Substitutions in a minibinder against a DUF2750 domain-containing protein

The target was a DUF2750 domain-containing protein from Pseudomonadota.

Target sequence: MIENSPIPLIDKLVKEKNFVLLTWDARYSSGAWACCLPYLNQCEVVYEASEDGDTLMIPKMEYLLNTNWLPIMDGSSAMDALEKLETRLATLPTDFLADNDWINATDEAINYLSRISKKYEDDDGGMDGKLKPLPIDYREIKFPQGLS

Starting binder sequence: LKEDYTVDVYPKRDDDGEISGYKFIATDENGRIKLIHYQENITEEEIIAFIKKLFGDDVTINLHD

Predicted structure:
């Protein structure tokens, strides 16, 4: 029984869904990042995006932070990032943690992140600014076909 | 994150061999990695305290060179 866990929803993801939790101090600030994803290599994709030393870090991380159902957050410390991530998870319907559609949508969003760099490199004429976060209802997500 | 985890702590060393930070890896009973943490400019005592806050005071912690 996890009675004193500061992050009980994250604990549940790790134990019941076999998610991997990665936390690290930020390269470009005094803060930290946390992500909790189905696979270690997905966490590494987020880590690499946060470490990108040019303009691509900004749109990638803004996309992730503004997508309110993704288990990725920043904070002023590793513990702060974890607590904010816990809060984000608490805003999801109770059945989300058992929902394979949410897990699949998360996997697709992380894979889409690697294609964001290619889209920015290939189509600089149609992008006015920041990538828009995915819809609140992750079950209705449609990824651009040309990026698959 | 209590129960059946083993936490292995490794120093991160700079080019001069001086400790610049720490990393820890938590693995479950099957050897699968469940949590990784990287941090610069943290002491051994501080990262151990962080580990115990996450996993509880009774967690197995292995300190490495």
């Amino acid at each position: 029984m996890i009675e004193n866990s500061p992050i009980p929803l994250i604990d549940k993801l790790v134990k019941e869904k076999n998610f991997v939790l990665l936390t690290w101090d930020a390269r470009y600030s005094s803060g930290a990042w946390a992500c909790c994803l189905p696979y270690l290599n997905q966490c590494e994709v987020v880590y690499e995006a946060s470490e990108d030393g040019d303009t691509l870090m900004i749109p990638k991380m803004e996309y992730l932070l503004n997508t309110n159902w993704l288990p990725i957050m920043d904070g002023s410390s590793a513990m702060d990032a974890l607590e904010k991530l816990e809060t984000r998870l608490a805003t999801l319907p109770t059945d989300f943690l058992a929902d394979n559609d949410w897990i699949n949508a998360t996997d697709e969003a992380i894979n889409y992140l690697s294609r964001i760099s290619k889209k920015y490199e290939d189509d600089d004429g149609g992008m006015d600014g920041k990538l828009k976060p995915l819809p609140i209802d992750y079950r209705e997500i449609k990824f651009p076909q040309g990026l698959s | 994150l209590k129960e059946d985890y083993t936490v292995d702590v490794y120093p991160k060393r700079d080019d001069d061999g001086e400790i610049s930070g720490y990393k820890f890896i938590a693995t479950d009973e099957n050897g699968r990695i469940k949590l990784i943490h990287y941090q610069e400019n943290i002491t051994e005592e501080e990262i151990i305290a962080f580990i115990k806050k996450l996993f509880g005071d009774d967690v197995t912690i292995n300190l490495h060179d």

All structures and binding effects described here were computed rather than measured, and they may be mistaken.

Step 1. Leu54→Lys replaced a residue of the binder's helix that lay against the target's Ile7, Met79 and Leu82. Predicted binding fell far below that of the starting design, which remained the reference. The variant could not be placed on the target with confidence. A charged amine would probably be costly to bury among these nonpolar side chains.

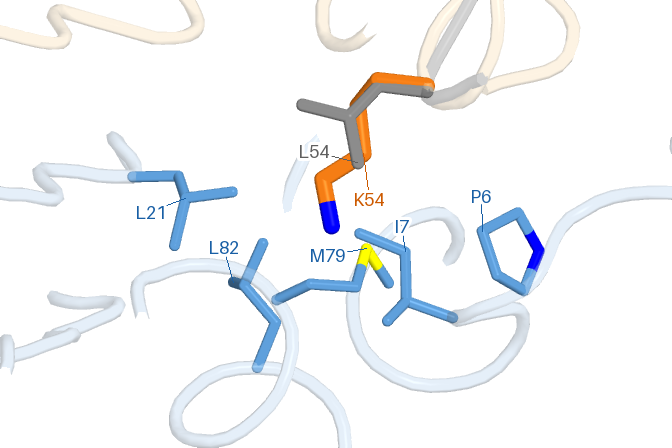
Leu54→Lys, overlaid on the earlier pose near target Ile7, Met79 and Leu82, with the old side chain gray, the new one orange and target residues blue. Here and below, any dashes link polar atoms that lie close in one sampled model; the description keeps to bonds found in a majority of the models.

Step 2. Tyr38→Glu + Asn62→Val altered the binder's third and fourth strands. Tyr38 had rested on target Leu22 and Trp24 and formed backbone hydrogen bonds with Thr23 and Asp25, whereas Asn62 had no stable contact. The modelled affinity trailed that of the reference. Glu38 kept the backbone bonds but lost the ring's packing, a possible cause of the decline. Val62 made no lasting contact.

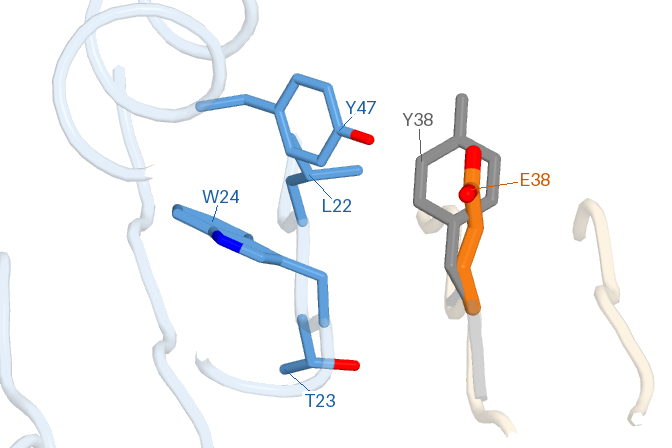
Tyr38→Glu beside target Leu22, Thr23, Trp24 and Tyr47.

Step 3. Asn30→Lys + Tyr38→Glu paired the same replacement of the ring on target Leu22 and Trp24 with a change at a loop position that had no steady contact. Binding was predicted to weaken relative to the reference. Lys30 did not engage the target, and Glu38 again retained only its backbone bonds. The shared substitution was the likelier cause in this background, although it was not tested alone.

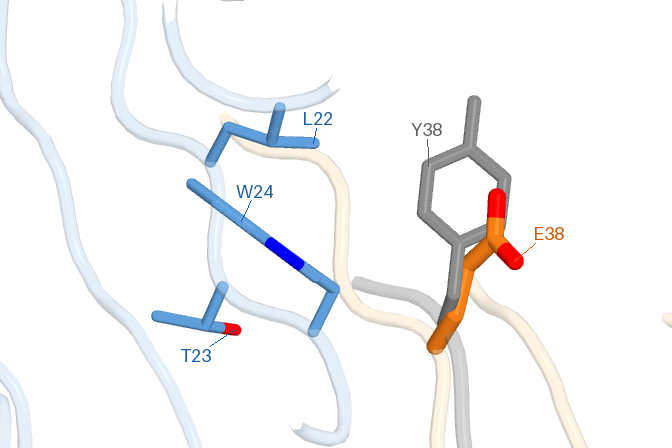
Tyr38→Glu with target Leu22, Thr23 and Trp24.

Step 4. For Gln39→Arg, at a third-strand position that leaned on target Asp25, the model expected binding to fall steeply. No reliable pose emerged, and the reference stood. Arginine might seem a natural partner for aspartate, and the contacts did not explain the loss. Its greater length may have been difficult to accommodate.

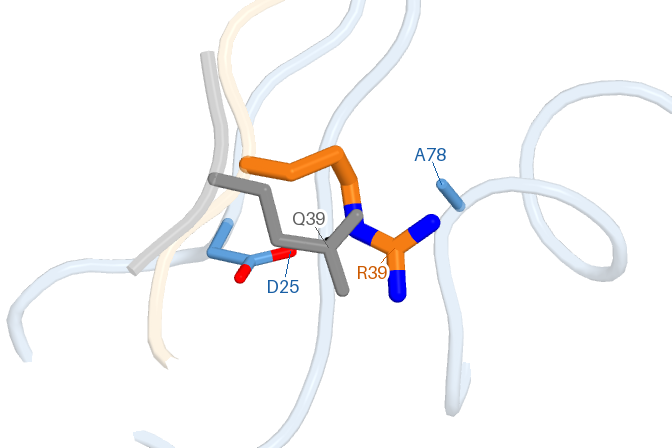
Gln39→Arg near target Asp25 and Ala78.

Step 5. Glu40→Gln + Lys53→Arg changed a strand residue whose backbone hydrogen-bonded to target Asp25 and a helix residue that touched Met79. Predicted binding went up, and this variant became the reference. Gln40 preserved the backbone bond, while Arg53 stayed on Met79 and added a salt bridge to target Glu83. The gain could have come from that bridge, from removing a negative charge near Asp25, or from both.

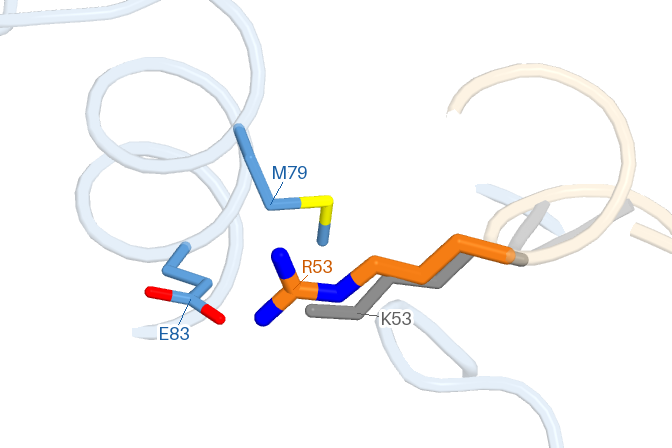
Lys53→Arg beside target Met79 and Glu83.

Step 6. Arg53→Tyr replaced the helix residue that contacted target Met79 and paired with Glu83. The computed affinity roughly equalled that of the reference, which was retained. Tyr53 packed against target Pro6 and Met79, but the salt bridge was gone and binder Leu54 no longer reached Leu82. New nonpolar contact may have offset these losses.

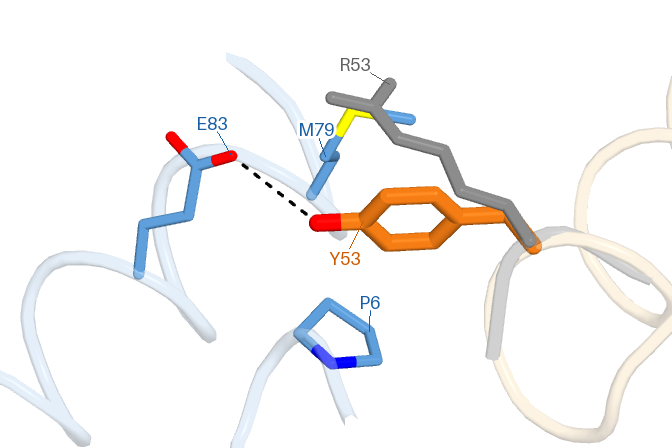
Arg53→Tyr among target Pro6, Met79 and Glu83.

Step 7. Leu35→Tyr enlarged a third-strand side chain that had contacted target Leu21. Binding was predicted to improve, and the variant was adopted as the reference. Tyr35 covered target Leu21, Leu22 and Thr23 and formed a hydrogen bond with Thr23. Tyrosine probably suited this partly polar surface because it offers both a broad ring and a hydroxyl group.

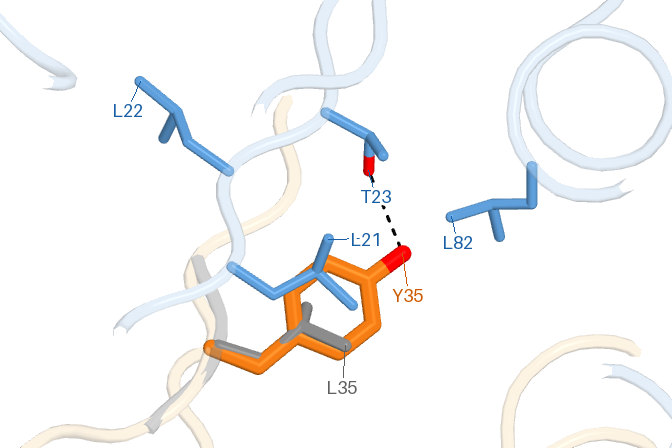
Leu35→Tyr with target Leu21, Leu22, Thr23 and Leu82.

Step 8. Lys2→Arg + Tyr38→Glu changed a loop residue that grazed target Ile2 and Glu3, together with the ring lying on Leu22 and Trp24. The model expected binding to hold, and neither substitution was kept. Arg2 made no persistent contact, and Glu38 maintained its backbone bonds to target Thr23 and Asp25. The ring may have mattered less once Gln40, Arg53 and Tyr35 were present, though a compensating effect of Arg2 could not be excluded.

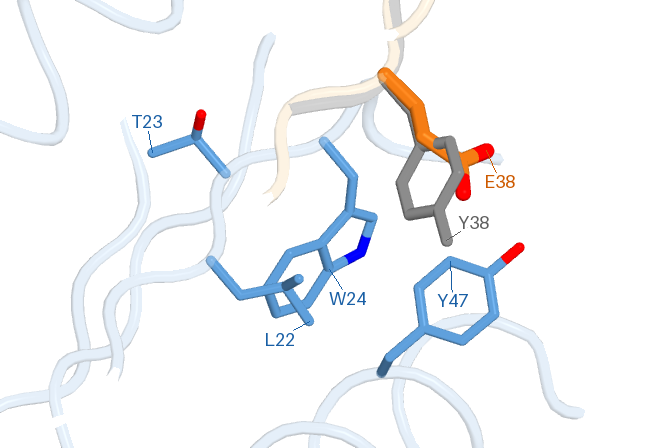
Tyr38→Glu near target Leu22, Thr23, Trp24 and Tyr47.

Step 9. Arg53→Tyr was applied to the reference containing Tyr35, in which the arginine only brushed target Pro6, Met79 and Glu83. Predicted binding was essentially flat, so the reference stayed. Tyr53 settled on Pro6 and Met79, while binder Leu54 lost its contact with Met79. Packing appeared to have been redistributed between neighbouring helix residues with little net benefit.

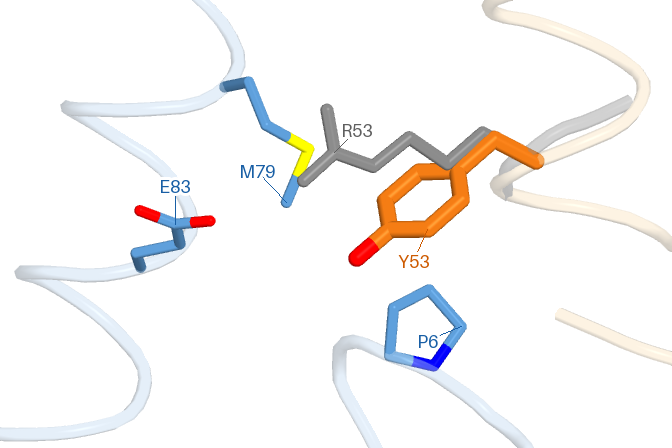
Arg53→Tyr beside target Pro6, Met79 and Glu83.

Step 10. Leu54→Ile exchanged the helix residue on target Ile7, Met79 and Leu82 for its isomer. The modelled affinity about matched that of the reference, and leucine was retained. Ile54 touched Ile7 and Met79 but not Leu82. Taken with step 1, this suggested that nonpolar character mattered more here than exact shape.

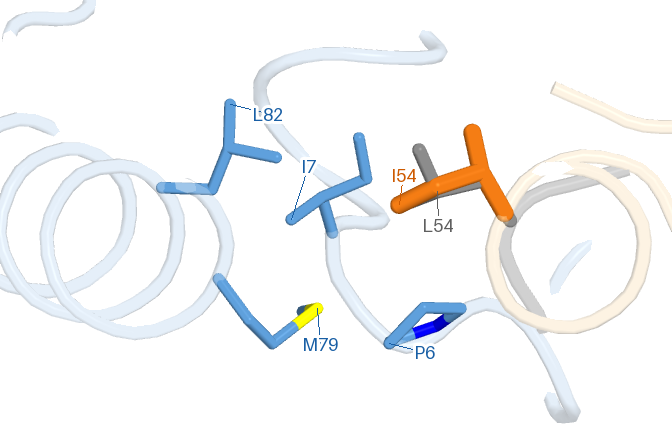
Leu54→Ile among target Pro6, Ile7, Met79 and Leu82.

Step 11. Tyr38→Glu + Arg53→Tyr replaced both the ring on target Leu22 and Trp24 and the arginine loosely touching Pro6, Met79 and Glu83. Binding was predicted to improve, and both substitutions entered the reference. Glu38 kept its backbone bonds, and Tyr53 packed on Pro6 and Met79. Elsewhere, binder Tyr35 left target Leu22, gaining a hydrogen bond to Asp11 and contact with Val14, while binder Leu1 lost its packing on both. Neither substitution had brought a gain in earlier variants, so the benefit may have depended on the combination and the accompanying change at Tyr35.

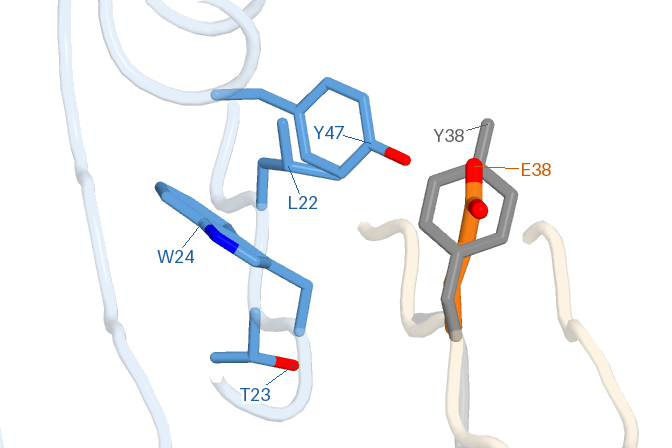
Tyr38→Glu alongside target Leu22, Thr23, Trp24 and Tyr47.

Step 12. Tyr35→Trp replaced the strand residue now hydrogen-bonded to target Asp11 and resting on Val14 and Leu21. The model expected binding to fall below that of the reference. Trp35 contacted target Ile7, Leu21 and Leu82 and hydrogen-bonded to Thr23 instead of Asp11. Binder Phe50 lost contact with Ala78, and Leu54 with Ile7. The larger ring probably disturbed the helix's packing as well as forfeiting the Asp11 bond.

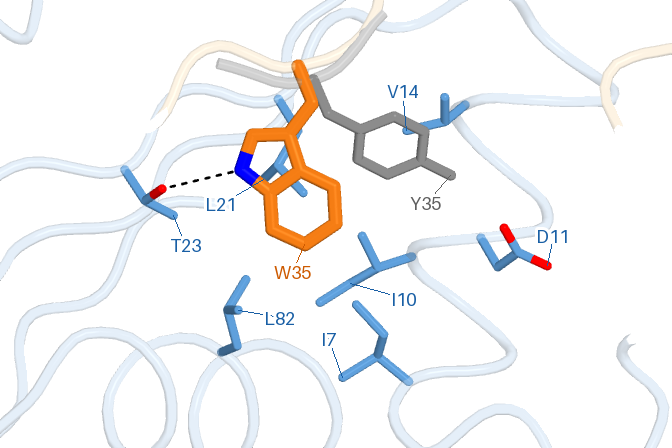
Tyr35→Trp surrounded by target Ile7, Ile10, Asp11, Val14, Leu21, Thr23 and Leu82.

Step 13. With Gln40→Asp, at the position whose backbone bonded to target Asp25, predicted binding went down relative to the reference. The bond survived, but the new carboxylate lay close to that of Asp25, and the pose shifted. Binder Tyr35 traded target Asp11 and Val14 for Leu22 and Thr23, and binder Leu1 returned to Asp11. Charge repulsion was the likely cause, consistent with the gain that accompanied removal of Glu40 in step 5.

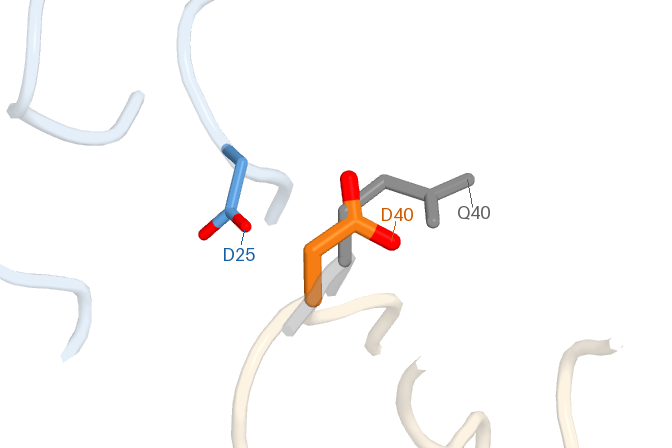
Gln40→Asp next to target Asp25.

Step 14. Tyr5→His altered a binder loop residue that made only glancing contact with target Val14. The computed affinity trailed that of the reference. His5 had no steady contact, and binder Tyr35 again moved from target Asp11 and Val14 toward Leu22 and Thr23. So marginal a lost contact hardly explained the result, but Tyr5 may have helped to position Tyr35 indirectly.

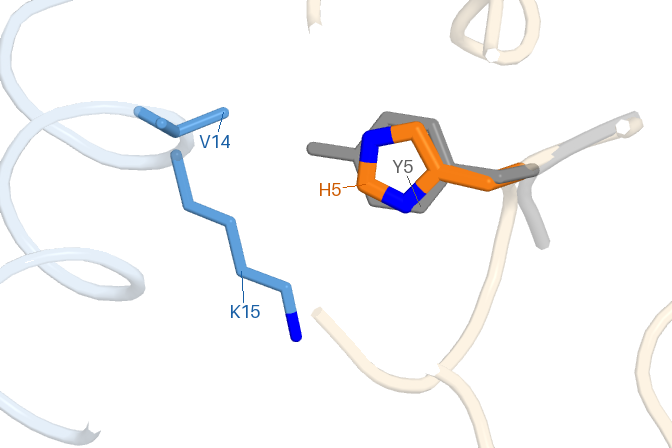
Tyr5→His near target Val14 and Lys15.

Step 15. Ile36→Ala + Phe50→Tyr changed a strand residue packed on target Leu22 and Leu40 and a helix residue packed on Ala78, Met79 and Leu82. Predicted binding was about unchanged, and the reference was kept. Ala36 lost the packing but retained the position's backbone bonds to target Leu21 and Thr23. Tyr50 preserved the ring's contacts and added a hydrogen bond to Thr23, while binder Lys34 gained contacts with target Asn18. Gains and losses may have cancelled, but neither substitution was examined separately.

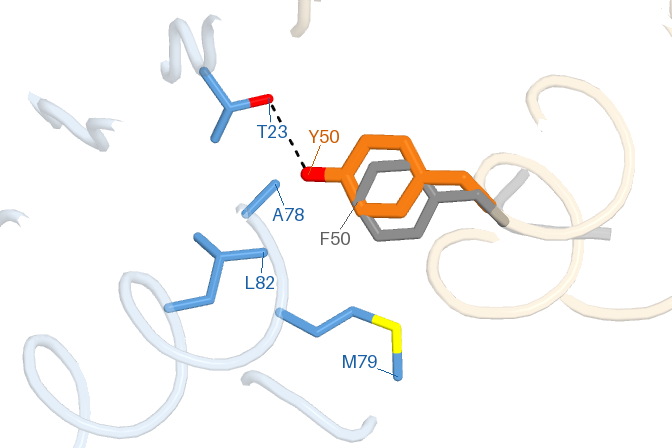
Phe50→Tyr with target Thr23, Ala78, Met79 and Leu82.

Step 16. Glu3→Gly + Tyr53→Lys replaced a loop residue salt-bridged to target Lys15 and the helix ring lying on Pro6 and Met79. The model expected binding to hold, and the reference remained. Gly3 made no stable contact, and Lys53 touched only Met79. Neither the salt bridge nor the Pro6 contact seemed essential, perhaps because both lay at the margin of the interface.

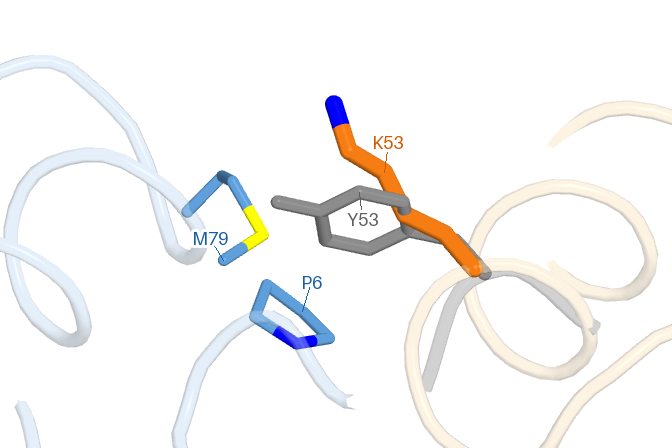
Tyr53→Lys beside target Pro6 and Met79.

Step 17. Tyr35→Phe removed the hydroxyl from the residue that bonded to target Asp11 and lay on Val14 and Leu21. Predicted binding went down against the reference. Phe35 packed on Leu21 and Thr23 with no hydrogen bond, the pose shifted, and binder Glu38 lost its backbone bond to target Asp25. Since only the hydroxyl differed, that group probably helped to anchor the strand.

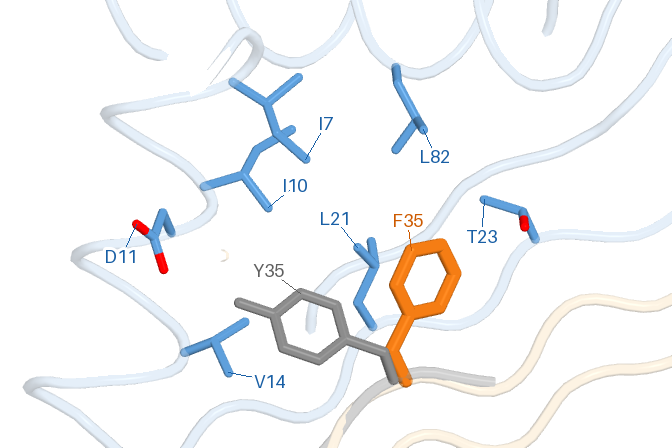
Tyr35→Phe amid target Ile7, Ile10, Asp11, Val14, Leu21, Thr23 and Leu82.

The best design overall was the reference established in step 11, which differed from the start by Leu35→Tyr + Tyr38→Glu + Glu40→Gln + Lys53→Tyr. It was predicted to bind far better than the starting design, and its interface was modelled with confidence.

Final binder sequence: LKEDYTVDVYPKRDDDGEISGYKFIATDENGRIKYIHEQQNITEEEIIAFIKYLFGDDVTINLHD

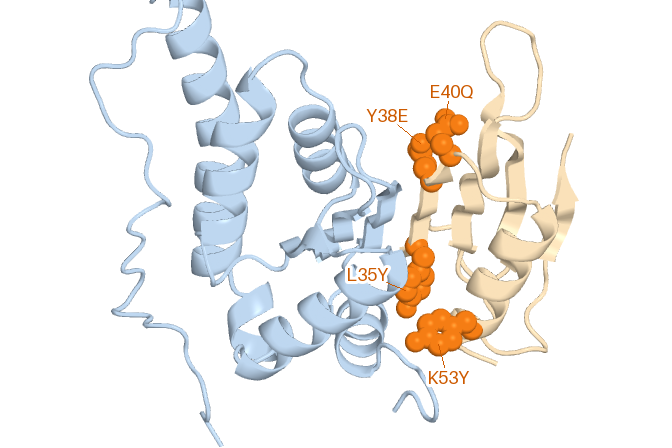
The whole final complex, with the target pale blue, the binder pale orange and the side chains that differ from the start as orange spheres.

The predictions favored a binder whose third strand, from Lys34 to Gln40, paired with the backbone of target Leu21 to Asp25. Tyrosine was preferred at binder position 35, where its ring could cover target Val14 and Leu21 and its hydroxyl could reach Asp11. Beside target Asp25, neutral glutamine suited binder positions 39 and 40. Position 38 contributed backbone bonds with either tyrosine or glutamate, but the merit of its side chain depended on the other substitutions present.

On the binder's helix, the predictions favored leucine or isoleucine at position 54, facing target Ile7. An aromatic ring at position 50 covered Ala78, Met79 and Leu82, although no other kind of residue was tried there. Position 53 was more permissive, with tyrosine, arginine and lysine all reaching Met79. The changes to avoid, according to the predictions, were lysine at binder position 54, arginine at 39, aspartate at 40, histidine at 5, and phenylalanine or tryptophan in place of Tyr35.